# Shaping an antibody interface against SdhE

This site on the FAD assembly factor SdhE from Aliivibrio fischeri mixes exposed hydrophobic side chains with acidic and basic ones. An antibody has to cover the greasy surface without stripping water from charges that then have no partner.

Target sequence: MYSAEEKARVKWACRRGMLELDVVIMPFFDECFEELTEAEQQAFVSLLECDDPDLFTWVMGHGRSDNLAHASMVDKIVEHNLSKLR

Starting Fv: VH: QVQLQQSGPRLVRPSQTLSLTCAISGDSVSRRGAYWSWIRQSPSRGLEWLGRTVYLTRWLDDYAVSVKSRITVNPDTSRNQFTLQLNSVTPEDTALYYCARSLFGTGRSSDEFDYWGQGTLVTVSS VL: QSALTQPASVSGSPGQSITISCTGTSSDVGVLDYVSWYQQHPDKAPKVLLYEVSKRPSGVSSRFSGSKSGNTASLTISGLQAEDQADYHCSSFIFGLGYVFGGGTKLTVL

Co-folded model of the target and the binder:
Amino acid sequence: MYSAEEKARVKWACRRGMLELDVVIMPFFDECFEELTEAEQQAFVSLLECDDPDLFTWVMGHGRSDNLAHASMVDKIVEHNLSKLR
Amino acid sequence: QVQLQQSGPRLVRPSQTLSLTCAISGDSVSRRGAYWSWIRQSPSRGLEWLGRTVYLTRWLDDYAVSVKSRITVNPDTSRNQFTLQLNSVTPEDTALYYCARSLFGTGRSSDEFDYWGQGTLVTVSS
Amino acid sequence: QSALTQPASVSGSPGQSITISCTGTSSDVGVLDYVSWYQQHPDKAPKVLLYEVSKRPSGVSSRFSGSKSGNTASLTISGLQAEDQADYHCSSFIFGLGYVFGGGTKLTVL
């Protein structure tokens, strides 16, 4: 379980300054993080420790992480945001 | 002071490749956190972003869905420039083409094009 | 057809304030958080006026201000001047589409 203070730190880490990342990661945190399982929350937090070029590559569909938990979390993030395009 | 100077042909025949160059002075194409974009403008579609490249630890590209299958944006660090290549053009690609810069970094998103080239009107006609 | 809709034209008299709207669809959640506004005089490249809805780059007059409410971002020009006669474009970034520009608004100063 993440405390309010811990969630604030996670939210801060969601802001990458790279527009392609900010428009998917920040909304996913705001809209979905609380409803994730504890294992999924840990995968999300761990994913935020990855470098921006890797996150960009994965989010934009140019590659896939060898870490299965990260790859699955990227899939959730992308699908959530693409569903808004209908 | 950053300046973007465009060059390239103004007439291209259908099915050929449109190639434009944007030479950069006052900045580096490999500057970490600088996005280098191509944007075009036509009466029927207005302003239309086509794609861009950015250097972090490696070159990262993003392209508009409408042209993704036909476009390449290439940096050239030795000449401090970047190019647009748009394959298989049709008359619908007739437009005024701009190159532009945007920056990103801590506390800032790359959502503003702060320097633009002078524009190159490209006509695609048989 | 753009995901961002602007009125085709607006007009005002010197000294008045005018507002130009930029409206996204409800499916574009978050698209207006990164709205930028550009001024374009005839035969010139666009020039950025605002970014991130309401932030002004150095050298841009405080007569230009921006806001958003719901799915509509607004550019307000106060103390309208003859040189404000130009085309105005909004833009934002939409995941899956890239940078998107509105259709543009022609401002006439009467």

All structures and changes in binding described here are computed predictions, not measurements. Antibody residues are marked VH or VL, and unmarked residues belong to SdhE. Numbering is sequential along each chain and follows no antibody scheme.

## Step 1: VH F104M, VL S27G, VL Y34F

This variant is a far poorer predicted binder than the start. Originally, VH F104 rests on G17 and M18, VL Y34 covers L19 and V23, and VL S27 grazes K84 and L85. The variant cannot be placed reliably on the target, so no new contacts explain the loss.

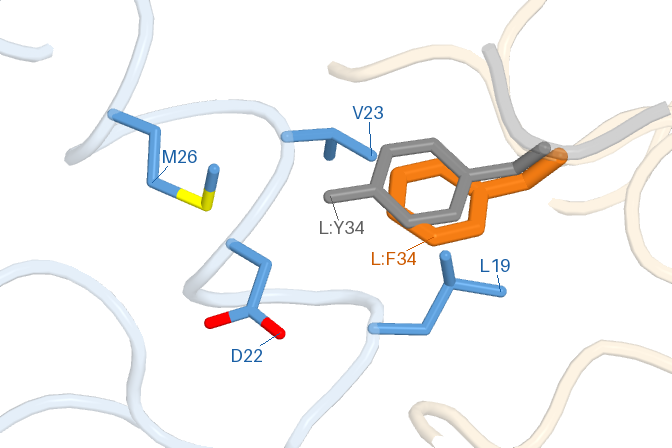
VL Y34F near L19, D22 and V23, with the old side chain gray, the new one orange and target residues blue. Only one of the repeated predictions is pictured each time, with dashes for its possible hydrogen bonds; the text follows the consensus of the predictions, so the two can differ.

## Step 2: VH Y35F, VH L60Y, VH F104Y

These substitutions are predicted to improve binding greatly, making this the current lead. In CDR-H3, VH Y104 keeps G17 and M18 and adds a hydrogen bond to D52. In CDR-H2, VH Y60 keeps F56, trades P53 for T57 and H62, and hydrogen bonds to T57. VH F35 gives up M18 and a hydrogen bond to E20, lying against E20 and F56 instead. Rings with polar tips plausibly suit this mixed surface, but no single substitution can take the credit.

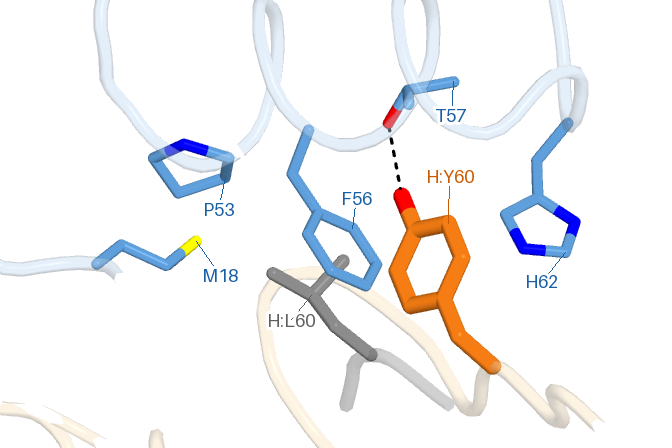
VH L60Y beside P53, F56, T57 and H62.

## Step 3: VH R32V

Predicted binding is about the same as for the current lead. The CDR-H1 arginine only brushes P53 and valine finds no lasting partner, suggesting a peripheral position.

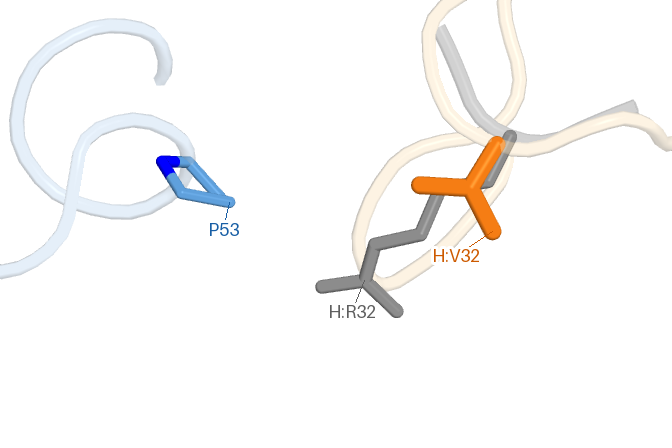
VH R32V next to P53.

## Step 4: VL L32M

The prediction hardly moves. This CDR-L1 leucine touches V23 and P27, while methionine holds neither. CDR-H3 also rearranges its contacts, so the leucine's packing may be either dispensable or compensated.

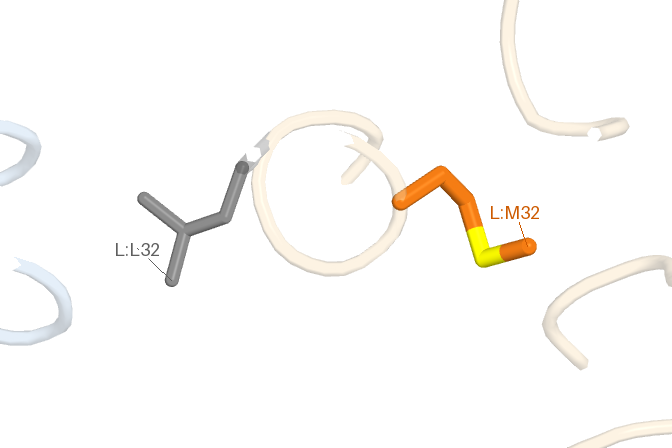
VL L32M, with the old binder laid onto the new pose.

## Step 5: VH S110Y

This variant is predicted to bind about equally well. Serine hydrogen bonds to the L19 backbone, whereas tyrosine spreads over M18, L19 and E20 and hydrogen bonds to E20. Losses elsewhere, including the bond from VL Y34 to D22, may cancel the gain.

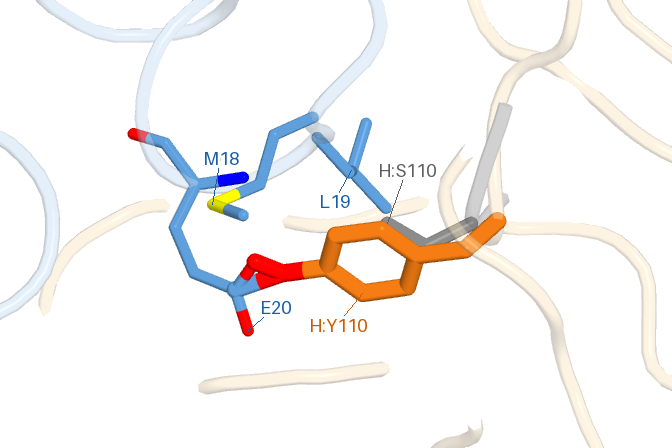
VH S110Y alongside M18, L19 and E20.

## Step 6: VL F93Y

The result is a better predicted binder and becomes the current lead. Either ring at this CDR-L3 position sits on L19, E20 and V23, so the contacts do not explain the gain. A hydroxyl may suit the polar surroundings of E20, though no new hydrogen bond appears.

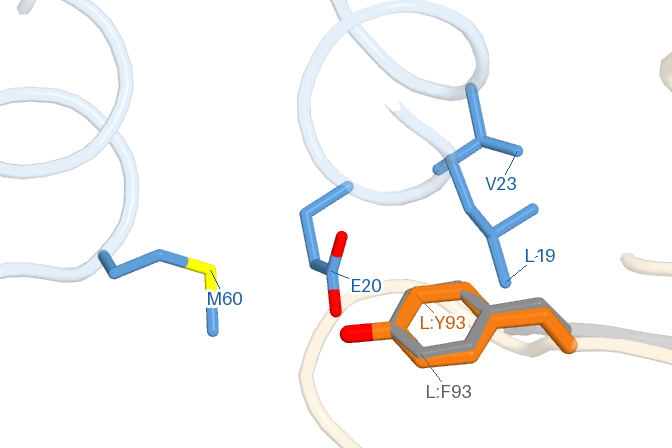
VL F93Y among L19, E20, V23 and M60.

## Step 7: VH R58H

Histidine probably makes a poorer predicted binder. The CDR-H2 arginine donates a hydrogen bond to the H62 backbone. Histidine makes no steady contact, perhaps because it is too short.

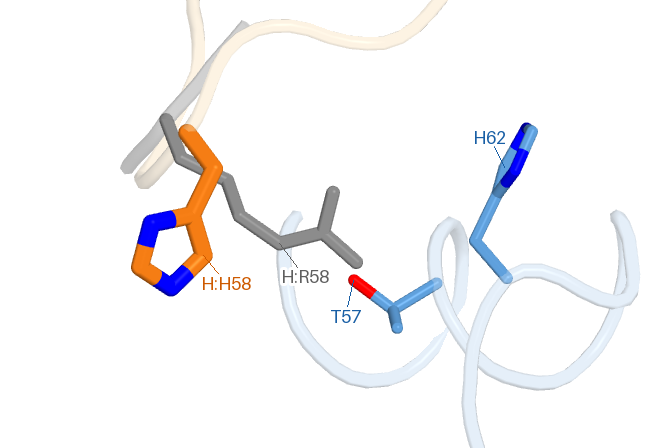
VH R58H near T57 and H62.

## Step 8: VH R58S, VH Y104F, VL Y34V

This combination is predicted to bind worse, with some doubt. Each substitution removes hydrogen bonding: VH S58 loses the H62 backbone, VH F104 loses D52, and VL V34 loses R15 and D22. New backbone bonds from VH R108 to G17 and M18 may soften the effect.

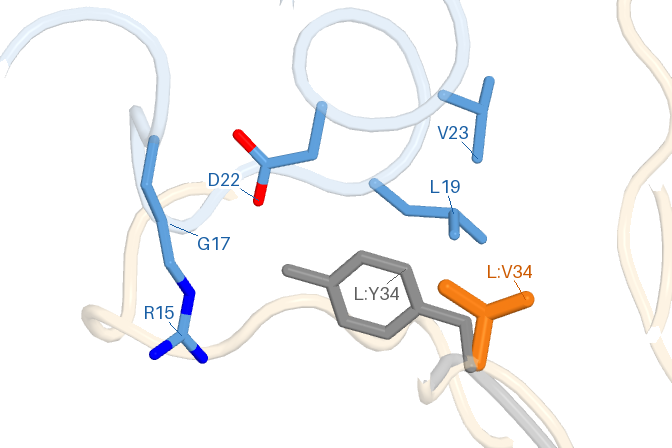
VL Y34V with R15, L19 and D22.

## Step 9: VH F35N, VL Y34V, VL Y93Q

Together these are predicted to impair binding severely. VH N35 lets go of F56, while VL V34 and VL Q93 retain only L19. Removing three aromatic rings probably leaves the hydrophobic surface poorly covered, though their individual shares are unknown.

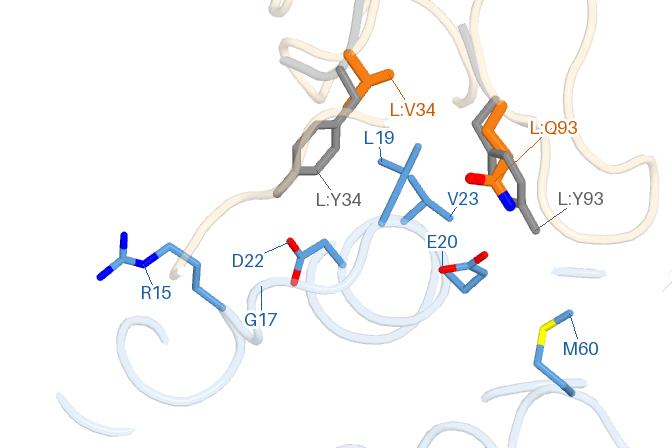
VL Y34V and VL Y93Q around L19, E20, D22 and V23.

## Step 10: VH R58Q, VH Y60L, VL Y93V

The variant is predicted to bind worse. VH Q58 loses the H62 backbone bond and only skims T57. VH L60 keeps F56 and H62 but loses T57. VL V93 still meets L19 and V23, but no longer reaches E20. Shorter side chains may simply fill the interface less well.

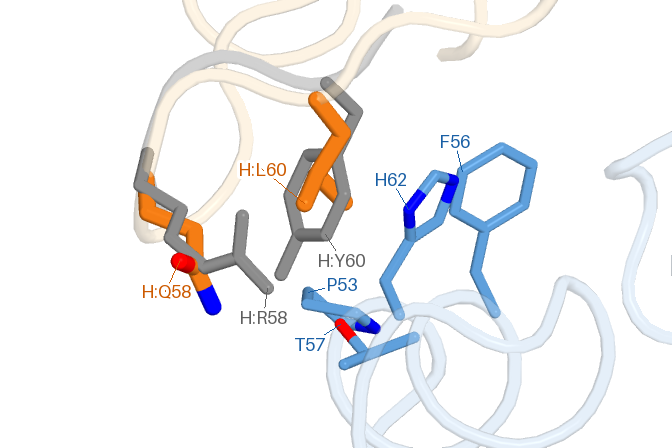
VH Y60L and VH R58Q facing F56, T57 and H62.

## Step 11: VH R58Q, VH Y60L, VL G30R

This set is predicted to improve binding, and all three substitutions enter the current lead. The VH pair makes the same contacts as in step 10. In CDR-L1, where glycine has no steady partner, VL R30 lies along P27 and forms salt bridges with D30 and E31. Nearby, VL D28 pairs with K84.

Since both steps share the VH pair, the difference lies in keeping VL Y93 and adding VL R30. Arginine plausibly helps by extending the interface to an acidic stretch of helix.

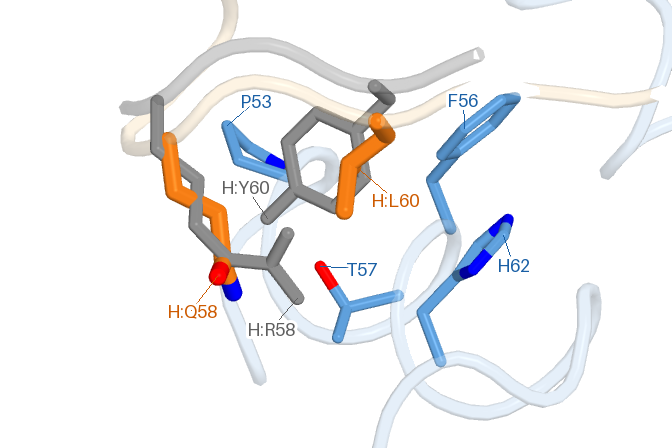
VH Y60L and VH R58Q with P53, F56, T57 and H62.

## Step 12: VH R108Y, VH S109H, VL E52D

Predicted binding is essentially unchanged. VH H109 gains a hydrogen bond to D22, while the shorter VL D52 loses the salt bridge to R15, possibly an even trade. Neither residue at VH 108 engages the target steadily.

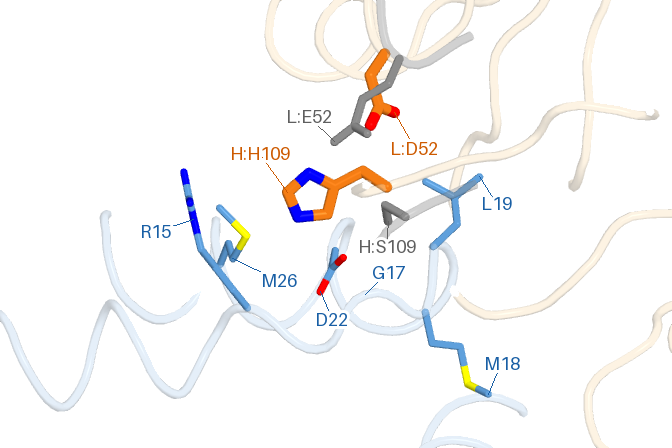
VH S109H and VL E52D near R15 and D22.

## Step 13: VH R108E, VL Y34M, VL I94L

Here the outcome is a poorer predicted binder. VL M34 keeps L19 but exchanges V23 for D22, VL L94 loses a faint contact with L85, and VH E108 just reaches R15. VL R30 also loses its bridge to E31. The missing ring is one plausible cause, but it is not isolated.

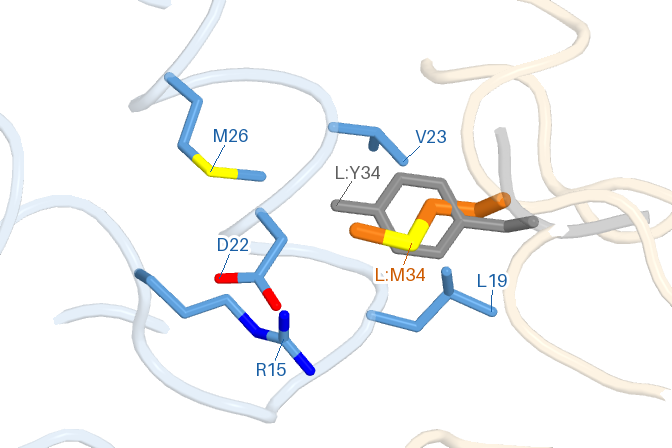
VL Y34M beside L19, D22 and V23.

## Step 14: VH F35K, VH Q58S, VH Y104E

This variant is predicted to bind much like the current lead. VH K35 swaps packing against F56 for a salt bridge to E20. VH E104 loses D52 and sits near the like charge of E20, but hydrogen bonds to the M18 and L19 backbone. VH S58 loses a glancing contact with T57. The new polar interactions may offset the lost rings.

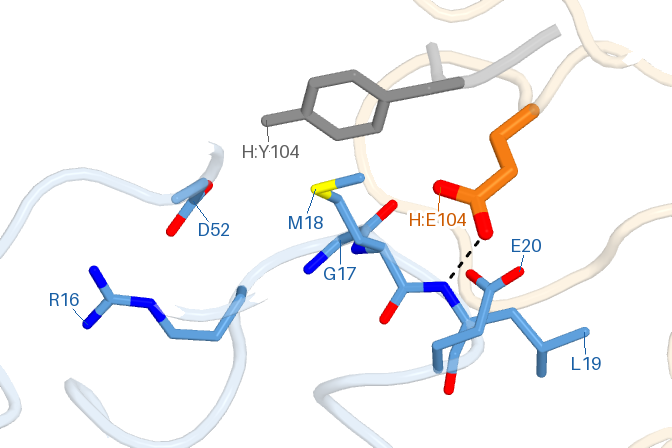
VH Y104E among M18, L19, E20 and D52.

## Step 15: VH T57M, VH D61L, VL Y93F

These substitutions are predicted to impair binding. Local contacts explain little: VH M57 packs more fully against P53, VH L61 keeps its backbone bond to H62, and VL F93 keeps the same neighbors. Elsewhere, VL E52 loses R15. The result agrees with step 6 in favoring tyrosine at VL 93, although the other substitutions may contribute.

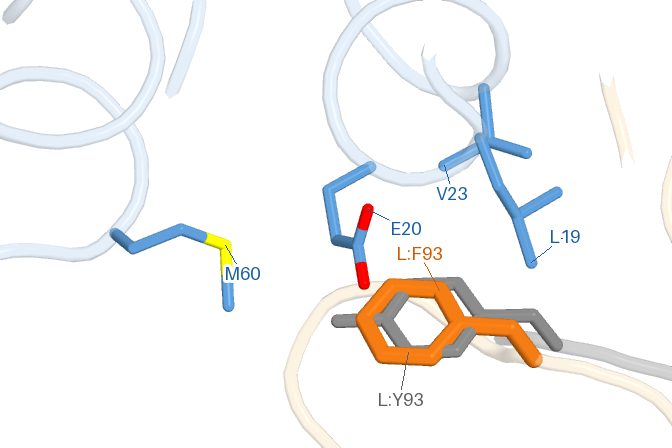
VL Y93F against L19, E20 and V23.

## Step 16: VH S109G

No appreciable change in binding is predicted. Serine has no steady partner in the current lead and glycine merely grazes G17, so this side chain seems to contribute little.

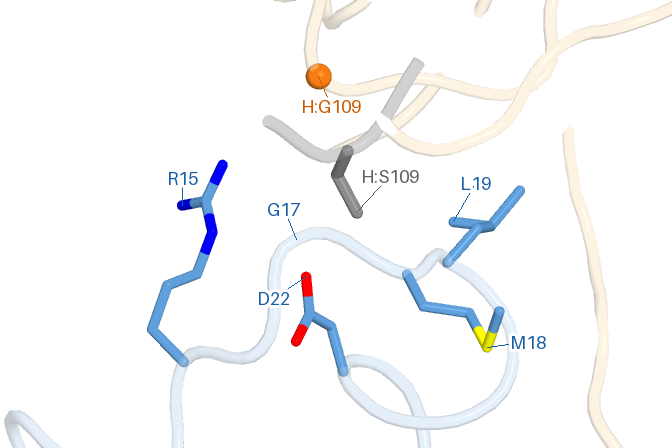
VH S109G near R15, G17 and D22.

## Step 17: VH D111M

Predicted binding stays about level, and the current lead stands. Aspartate touches L19, whereas methionine makes no lasting contact. VH Y104 loses its bond to D52 as VH G107 and VH R108 gain bonds to the target backbone, suggesting that CDR-H3 has comparable alternative arrangements.

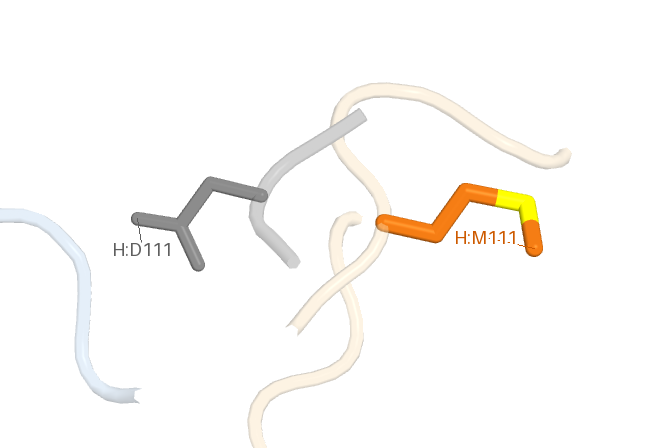
VH D111M, with the old binder superimposed on the new pose.

## The best design and what SdhE favors

The step 11 variant ranks best and is a far better predicted binder than the start, with a confidently modelled interface. It carries VH Y35F, VH R58Q, VH F104Y, VL G30R and VL F93Y, with VH 60 back at leucine.

Final sequence: VH: QVQLQQSGPRLVRPSQTLSLTCAISGDSVSRRGAFWSWIRQSPSRGLEWLGRTVYLTQWLDDYAVSVKSRITVNPDTSRNQFTLQLNSVTPEDTALYYCARSLYGTGRSSDEFDYWGQGTLVTVSS VL: QSALTQPASVSGSPGQSITISCTGTSSDVRVLDYVSWYQQHPDKAPKVLLYEVSKRPSGVSSRFSGSKSGNTASLTISGLQAEDQADYHCSSYIFGLGYVFGGGTKLTVL

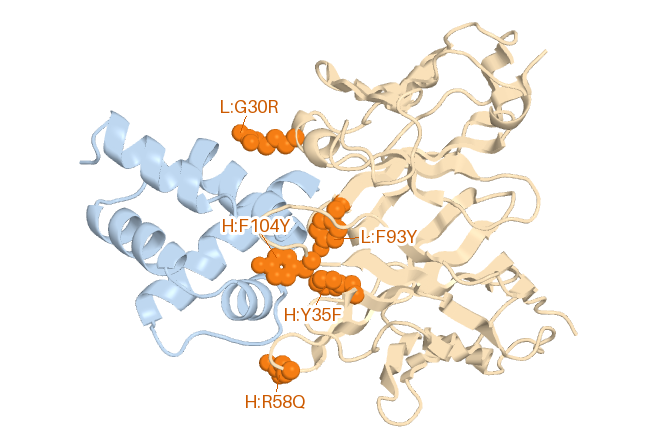
The whole final complex, with SdhE pale blue, the antibody pale orange and side chains that differ from the start as orange spheres.

The predictions favor aromatic cover over L19 and V23 from VL Y34 and VL Y93, with tyrosine preferred to phenylalanine at the latter. VH F35, VH L56 and VH L60 supply hydrophobic packing around F56. VL F95 spans V24, V59, V78 and L82, and VH R52 pairs with E20, although neither position is varied here.

Around that core, the favored designs match polar groups to partners: a tyrosine at VH 104 for D52 and a long cation at VL 30 for D30 and E31. Substitutions at VH 32, VL 32 and VH 109 to 111 make little predicted difference.

The predictions argue against replacing the rings at VL 34 and VL 93 with nonaromatic side chains, though that evidence comes from combined substitutions. Losing the rings at VH 35 and VH 104 is tolerated only in the variant where their replacements find polar partners.